# Mutations in a minibinder against a Micromonospora PH domain-containing protein

A site that mixes aromatic and aliphatic side chains with charged groups and accessible backbone poses a chemical problem: a binder must cover the nonpolar surface without leaving buried polar atoms unpaired. Here the site belongs to a PH domain-containing protein from Micromonospora, and the binder is a helical protein of 69 residues.

Target sequence: MRATNPTTRNRWLASLSVAAATVAGLAVPQQAQAAAGDVSYVLNHTNVRVCGSVRQIQCPDGLGANGVKGSVVGDQWDRTWCWRDGEWAGEPSTNRWFKITANTTAGWKTGWVSAAQVPIQAFVPWCSSWN

Starting binder: MKLSDEELEAALKLLAKEVKKGMSLKKVAKIMKQLRIYAGFDKSKPSKKFKKGYKKLKKVIFEKYSKNN

In silico complex, binder last:
Amino acid sequence: MRATNPTTRNRWLASLSVAAATVAGLAVPQQAQAAAGDVSYVLNHTNVRVCGSVRQIQCPDGLGANGVKGSVVGDQWDRTWCWRDGEWAGEPSTNRWFKITANTTAGWKTGWVSAAQVPIQAFVPWCSSWN
Amino acid sequence: MKLSDEELEAALKLLAKEVKKGMSLKKVAKIMKQLRIYAGFDKSKPSKKFKKGYKKLKKVIFEKYSKNN
């Protein structure tokens, strides 16, 4: 199958090649590629929090009380800013948290979500604080 | 549990085929989560080749599914 029908033989490669070729100056919108790089797929009902903890007590770094800013409304692609490790949560358990901006039950909010609720994750830098 | 680099790359190729066939975004997201876990993205360093392939597939998934809601 190495030199046969181009559509069947290269289905996987064609998907990747189209993305690579279109980045090189074809019709792929610049905005869509930047958004794809910086967004994560976040599950419905995910709590967007003040810091990387599931408890509503004092946040790390001397921040005030932790709380839920809002719950994500529908599965969505959300701008992701950075990551930081905090309290272990989720199944399978993880201590990774992402700072995101999401559409929530309380409007658009920026805050922290457990990586356990983020099945497709952006590659983003480390955050030095929970702010 | 951890998969070899070859196993992870084969899984990326299979998932790309399923995305083209129209697999639901919910199923795609579950598989992408499992690939991240098996590759150890949180705490280890997957191969640069696999990471690049994973990022490219994520862009394809985003482009295919993000316009619809």
């Amino acid at each position: 199958m190495r030199a046969t029908n181009p559509t069947t033989r290269n289905r996987w490669l064609a998907s990747l090649s189209v993305a690579a070729a279109t980045v090189a100056g074809l019709a792929v919108p610049q905005q869509a590629q930047a958004a794809a790089g910086d967004v994560s797929y976040v599950l419905n009902h995910t709590n967007v929090r003040v810091c990387g903890s599931v408890r509503q007590i004092q946040c790390p770094d001397g921040l005030g009380a932790n709380g839920v800013k809002g719950s994500v409304v529908g599965d969505q692609w959300d701008r992701t800013w950075c990551w930081r490790d905090g309290e272990w949560a989720g199944e399978p358990s993880t201590n990774r948290w992402f700072k995101i901006t999401a559409n929530t039950t309380a409007g658009w909010k920026t805050g922290w979500v457990s990586a356990a609720q983020v099945p497709i994750q952006a590659f983003v830098p480390w955050c030095s604080s929970w702010n | 549990m951890k998969l070899s680099d070859e196993e992870l790359e084969a899984a990326l190729k299979l998932l790309a085929k399923e995305v083209k066939k129209g697999m639901s975004l919910k199923k795609v997201a579950k598989i992408m989560k499992q690939l991240r876990i098996y590759a150890g993205f949180d705490k280890s360093k997957p191969s640069k080749k696999f990471k690049k392939g994973y990022k490219k597939l994520k862009k394809v998934i985003f482009e295919k599914y993000s316009k619809n809601n």

All structures and binding outcomes described here are computed, not measured. Each variant is made from and compared with the baseline, the best design so far, and its mutations are carried forward only where stated.

## K17S, K58E and F62Y

The K17S/K58E/F62Y variant looks like a worse binder than the baseline in the prediction. Binder Lys58 hydrogen-bonds to the backbone of target Ala36 and Val39, whereas Glu58, in a shifted pose, bonds to that of Ala122. Binder Tyr62 keeps the partners of Phe62, and position 17 has none. The likeliest cost is that glutamate cannot replace lysine as a hydrogen-bond donor.

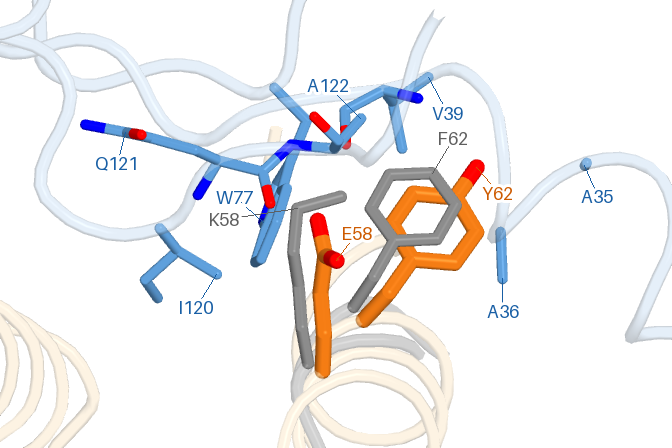
K58E and F62Y near target Ala36, Val39 and Trp77, with the old binder laid onto the new pose, old side chains gray, new ones orange and target residues blue. Dashes in these pictures mark polar contacts in a single prediction; only those that persist from model to model count as bonds in the text.

## K43M and K58E

Once K43M and K58E are made, the binder is expected to grip far more loosely. No reliable pose emerges. Binder Lys43 normally forms a salt bridge with target Asp85 and a hydrogen bond with Asn95. Methionine can reproduce neither, which may compound the charge reversal at position 58.

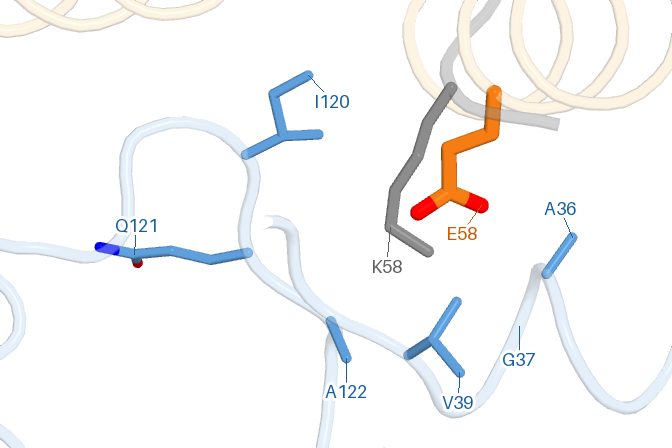
K58E laid onto the baseline pose, near target Ala36, Val39 and Ile120.

## K43S and I61D

Modelled with the target, the K43S/I61D variant appears much weaker, and its placement is uncertain. Serine gives up the salt bridge to target Asp85, while aspartate puts a charge where binder Ile61 lies against target Trp77. Either could be responsible.

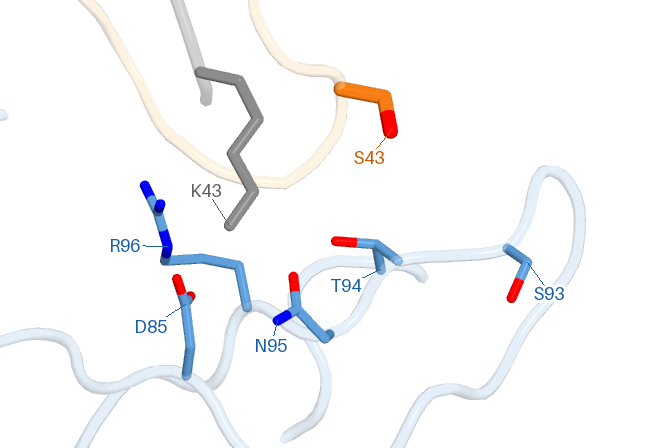
K43S laid onto the baseline pose, near target Asp85, Asn95 and Arg96.

## K33V, R36H and G53F

For K33V, R36H and G53F, the computed verdict is a loss. Binder Lys33 touches target Pro119 and bonds to the Ala116 backbone; after the pose shifts, Val33 meets only Pro92. Binder His36 loses arginine's hydrogen bond to target Gln121, and binder Phe53 finds no lasting partner. The shorter side chains may loosen helix 2.

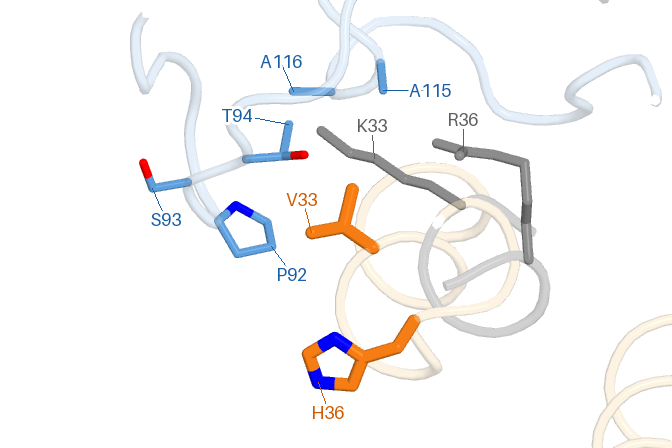
K33V and R36H in the new pose, near target Pro92 and Ala116.

## E63I and S66L

With E63I and S66L, predicted binding drops sharply. Binder Glu63 only grazes target Pro29 and Ala32, as binder Ser66 does target Trp77. The variant has no dependable pose, and these marginal contacts do not explain the loss.

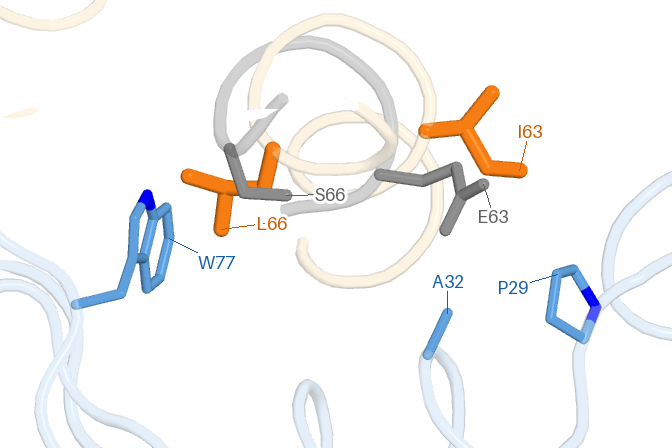
E63I and S66L laid onto the baseline pose, near target Pro29, Ala32 and Trp77.

## L25F and K43S

The L25F/K43S variant looks worse than the baseline in the model. Binder Leu25 touches only target Tyr41, while Phe25 also reaches Trp77 and Ile120. However, binder Ala29 leaves target Tyr41 and Ile120, and Ser43 keeps none of lysine's polar contacts. The larger ring may gain packing at its neighbour's expense.

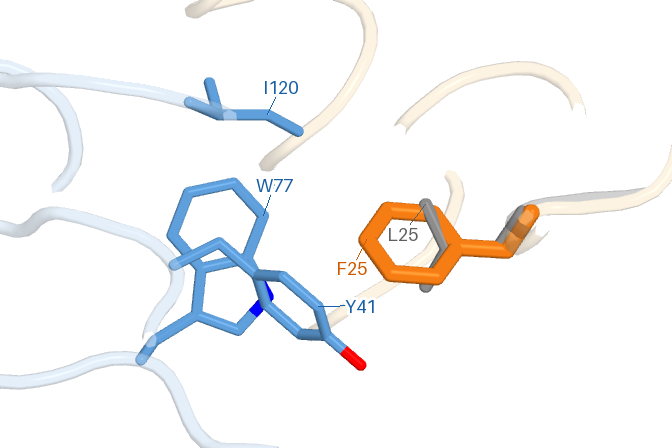
L25F in the new pose, near target Tyr41, Trp77 and Ile120.

## R36F and S44E

Once R36F and S44E are made, the binder is predicted to grip more tightly, and both enter the baseline. Binder Phe36 gives up a hydrogen bond to target Gln121 but still rests against it and now reaches Phe123. In the shifted pose, binder Lys58 trades packing against target Gln121 for a bond to its backbone. Position 44 makes no lasting contact, so aromatic packing is a plausible cause, though it is not isolated.

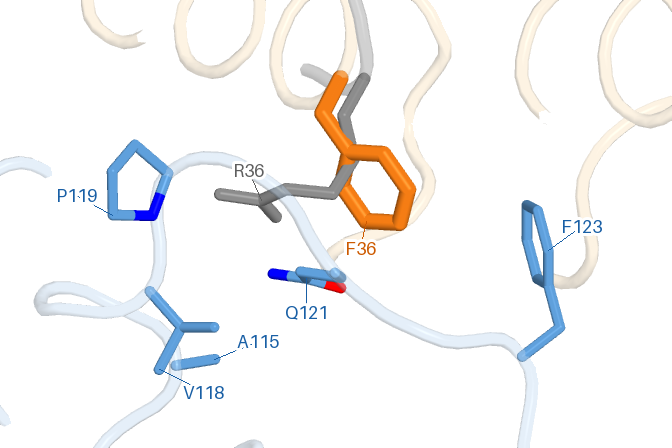
R36F near target Pro119, Gln121 and Phe123.

## Y54W, K58Q and S66L

The modelled Y54W/K58Q/S66L variant seems far weaker and cannot be placed reliably. In the baseline, binder Tyr54 and Lys58 both bond to the backbone of target Gln121. Removing the hydroxyl and the charged amine may undo this anchor, although S66L has now accompanied two large losses.

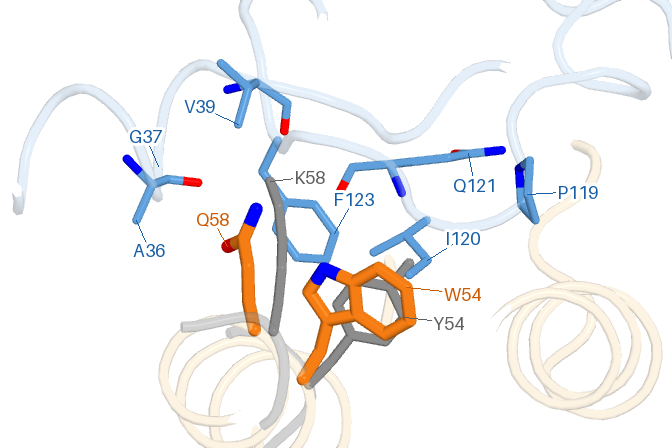
K58Q and Y54W laid onto the baseline pose, near target Val39, Gln121 and Phe123.

## L25M and K58R

The computed result for L25M with K58R is a loss. Binder Met25 touches target Tyr41, as leucine does. Binder Arg58 keeps the backbone bonds to target Val39 and Gln121 and adds Ala36. Yet the pose shifts, separating binder Ala29 from target Tyr41 and Ile120, and binder Lys33 from target Pro119. Poorer seating of helix 2 may outweigh the added bond.

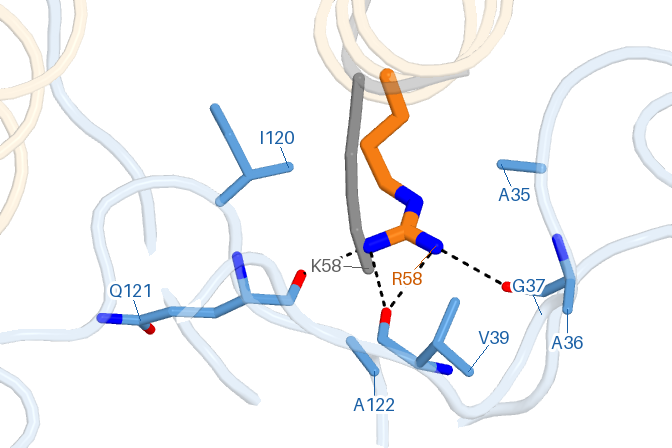
K58R in the new pose, near target Ala36, Val39 and Gln121.

## L25S and F36Y

With L25S and F36Y, modelled binding falls steeply. Binder Ser25 scarcely reaches target Tyr41, and binder Tyr36 keeps target Gln121 but loses Phe123. Both mutations add polarity, and the loss probably reflects thinner packing against one or both target rings.

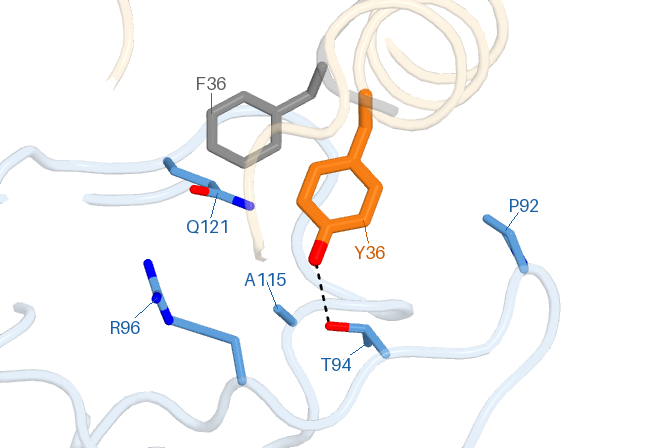
F36Y in the new pose, near target Pro92, Arg96 and Gln121.

## K43E and F62V

The K43E/F62V variant looks far worse in the prediction, with no trustworthy pose. In this baseline, binder Lys43 merely brushes target Trp88, whereas binder Phe62 spans target Ala35, Ala36, Val39 and Trp77. Valine is probably too small for that surface, though the charge reversal may contribute.

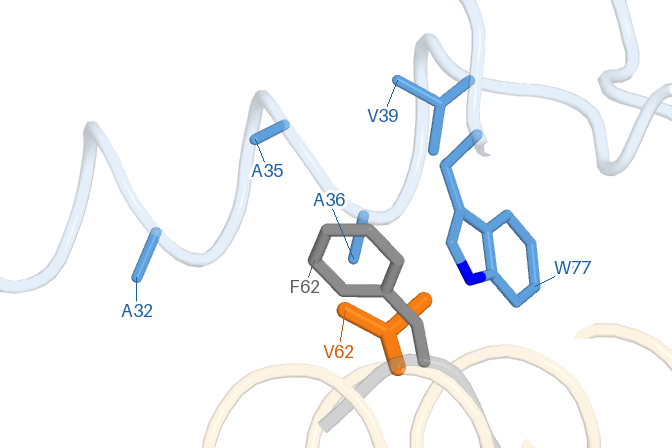
F62V laid onto the baseline pose, near target Ala35, Ala36, Val39 and Trp77.

## K33L and K58E

Once K33L and K58E are made, the expected grip is much looser and the pose uncertain. Both mutations remove amines that bond to the target backbone, at Ala116 for the first and at Val39 and Gln121 for the second. Glu58 again accompanies a loss, consistent with a need for a donor there.

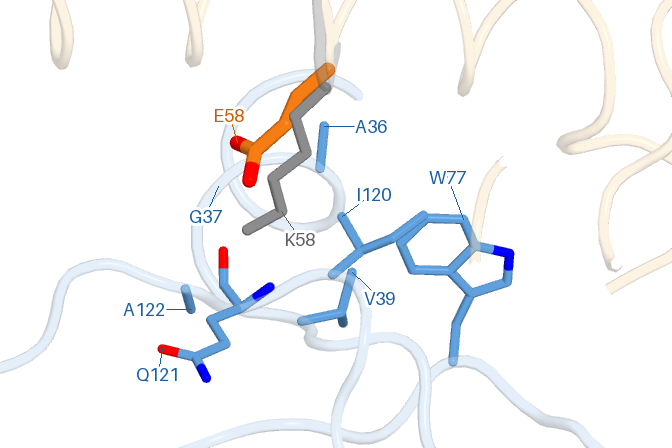
K58E laid onto the baseline pose, near target Val39, Ile120 and Gln121.

## F41S, K55E and K58R

Modelled in complex, the F41S/K55E/K58R variant appears stronger, and it becomes the baseline. In a shifted pose, binder Arg58 keeps the backbone bond to target Val39, loses that to Gln121 and forms a salt bridge with Asp38. Binder Glu55 stays against target Phe123 despite the like charge of nearby Asp38, and binder position 41 has no steady partner before or after. The salt bridge, absent in L25M/K58R, may explain the different outcome, but arginine alone cannot be credited.

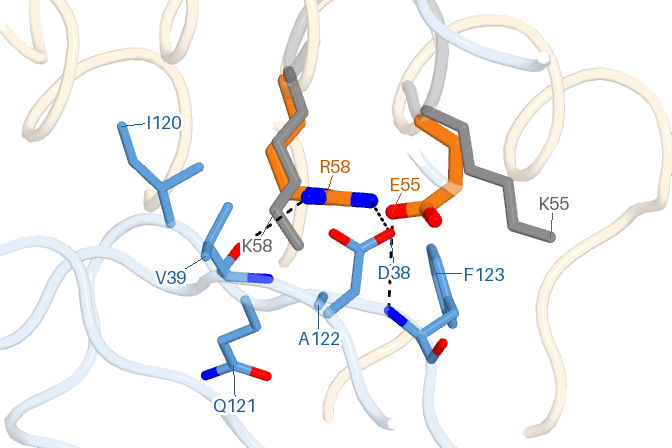
K58R and K55E in the new pose, near target Asp38, Val39 and Phe123.

## K51R and I61Y

For K51R with I61Y, the predicted verdict is a loss. Binder position 51 still contacts target Phe123, and position 61 target Trp77. The pose shifts and even adds contacts elsewhere, so the contacts leave this result unexplained.

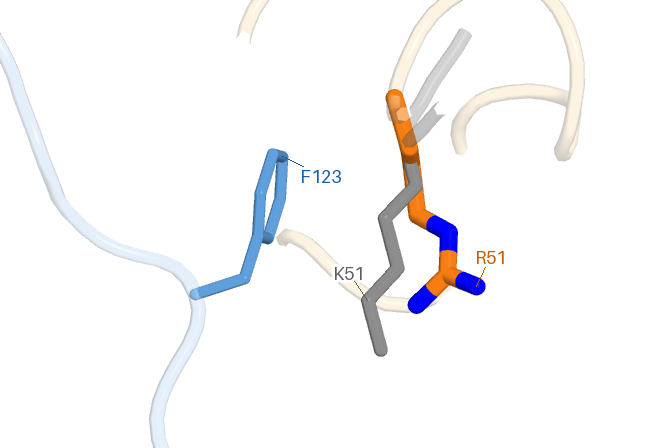
K51R in the new pose, beside target Phe123.

## P46L, E55I and I61V

With P46L, E55I and I61V, computed binding drops greatly. Binder positions 46 and 55 remain against target Phe123, and position 61 against target Trp77. As the pose shifts, however, binder Arg58 exchanges its salt bridge with target Asp38 for a backbone bond to Gly37, which may be the main cost.

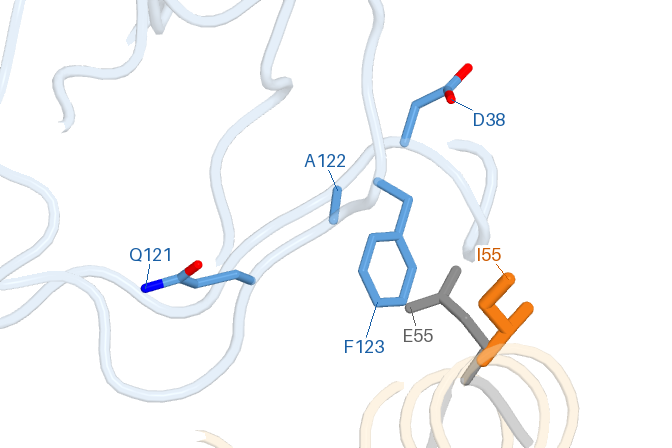
E55I near target Asp38 and Phe123.

## L25M and N69Q

The L25M/N69Q variant looks like a better binder in the model, and both mutations are kept. Binder Met25 retains target Tyr41 and reaches Trp77, against which binder Ser66 now also settles. Position 69 has no steady contact. Flexible methionine plausibly helps by spanning both rings, which it does not do in L25M/K58R.

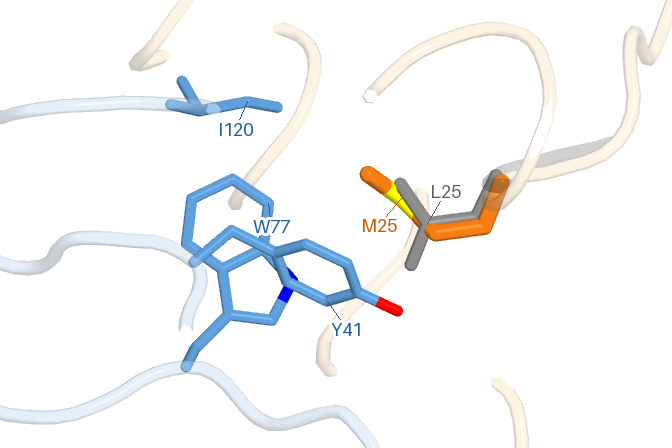
L25M in the new pose, near target Tyr41, Trp77 and Ile120.

## The resulting design and what the target favors

The best design carries L25M, R36F, F41S, S44E, K55E, K58R and N69Q, and is predicted to bind far better than the start, with a confidently modelled interface.

Final binder: MKLSDEELEAALKLLAKEVKKGMSMKKVAKIMKQLFIYAGSDKEKPSKKFKKGYEKLRKVIFEKYSKNQ

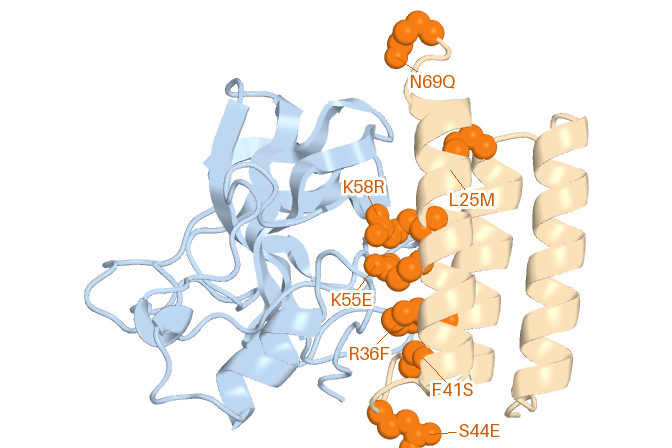
The final complex, with the target pale blue, the binder pale orange and side chains that differ from the start as orange spheres.

Because the mutations come in groups, preferences at single positions remain inferences. On binder helix 2, the predictions favor a flexible nonpolar residue at 25 across target Tyr41 and Trp77, and phenylalanine at 36 against target Gln121 and Phe123. Between them, binder Ala29, Met32 and Lys33 cover target Pro119 and Ile120.

On helix 3, they favor a positively charged donor at 58 that bonds to the target Val39 backbone, preferably arginine when it can also reach Asp38. Binder Tyr54 supplies a ring against target Phe123 and a bond to the Gln121 backbone, while hydrophobic binder Ile61 and Phe62 cover target Trp77.

The predictions disfavor glutamate or glutamine at binder position 58, smaller or more polar residues at 25, 61 and 62, leucine at 66, and added contacts that come at the price of unseating Ala29.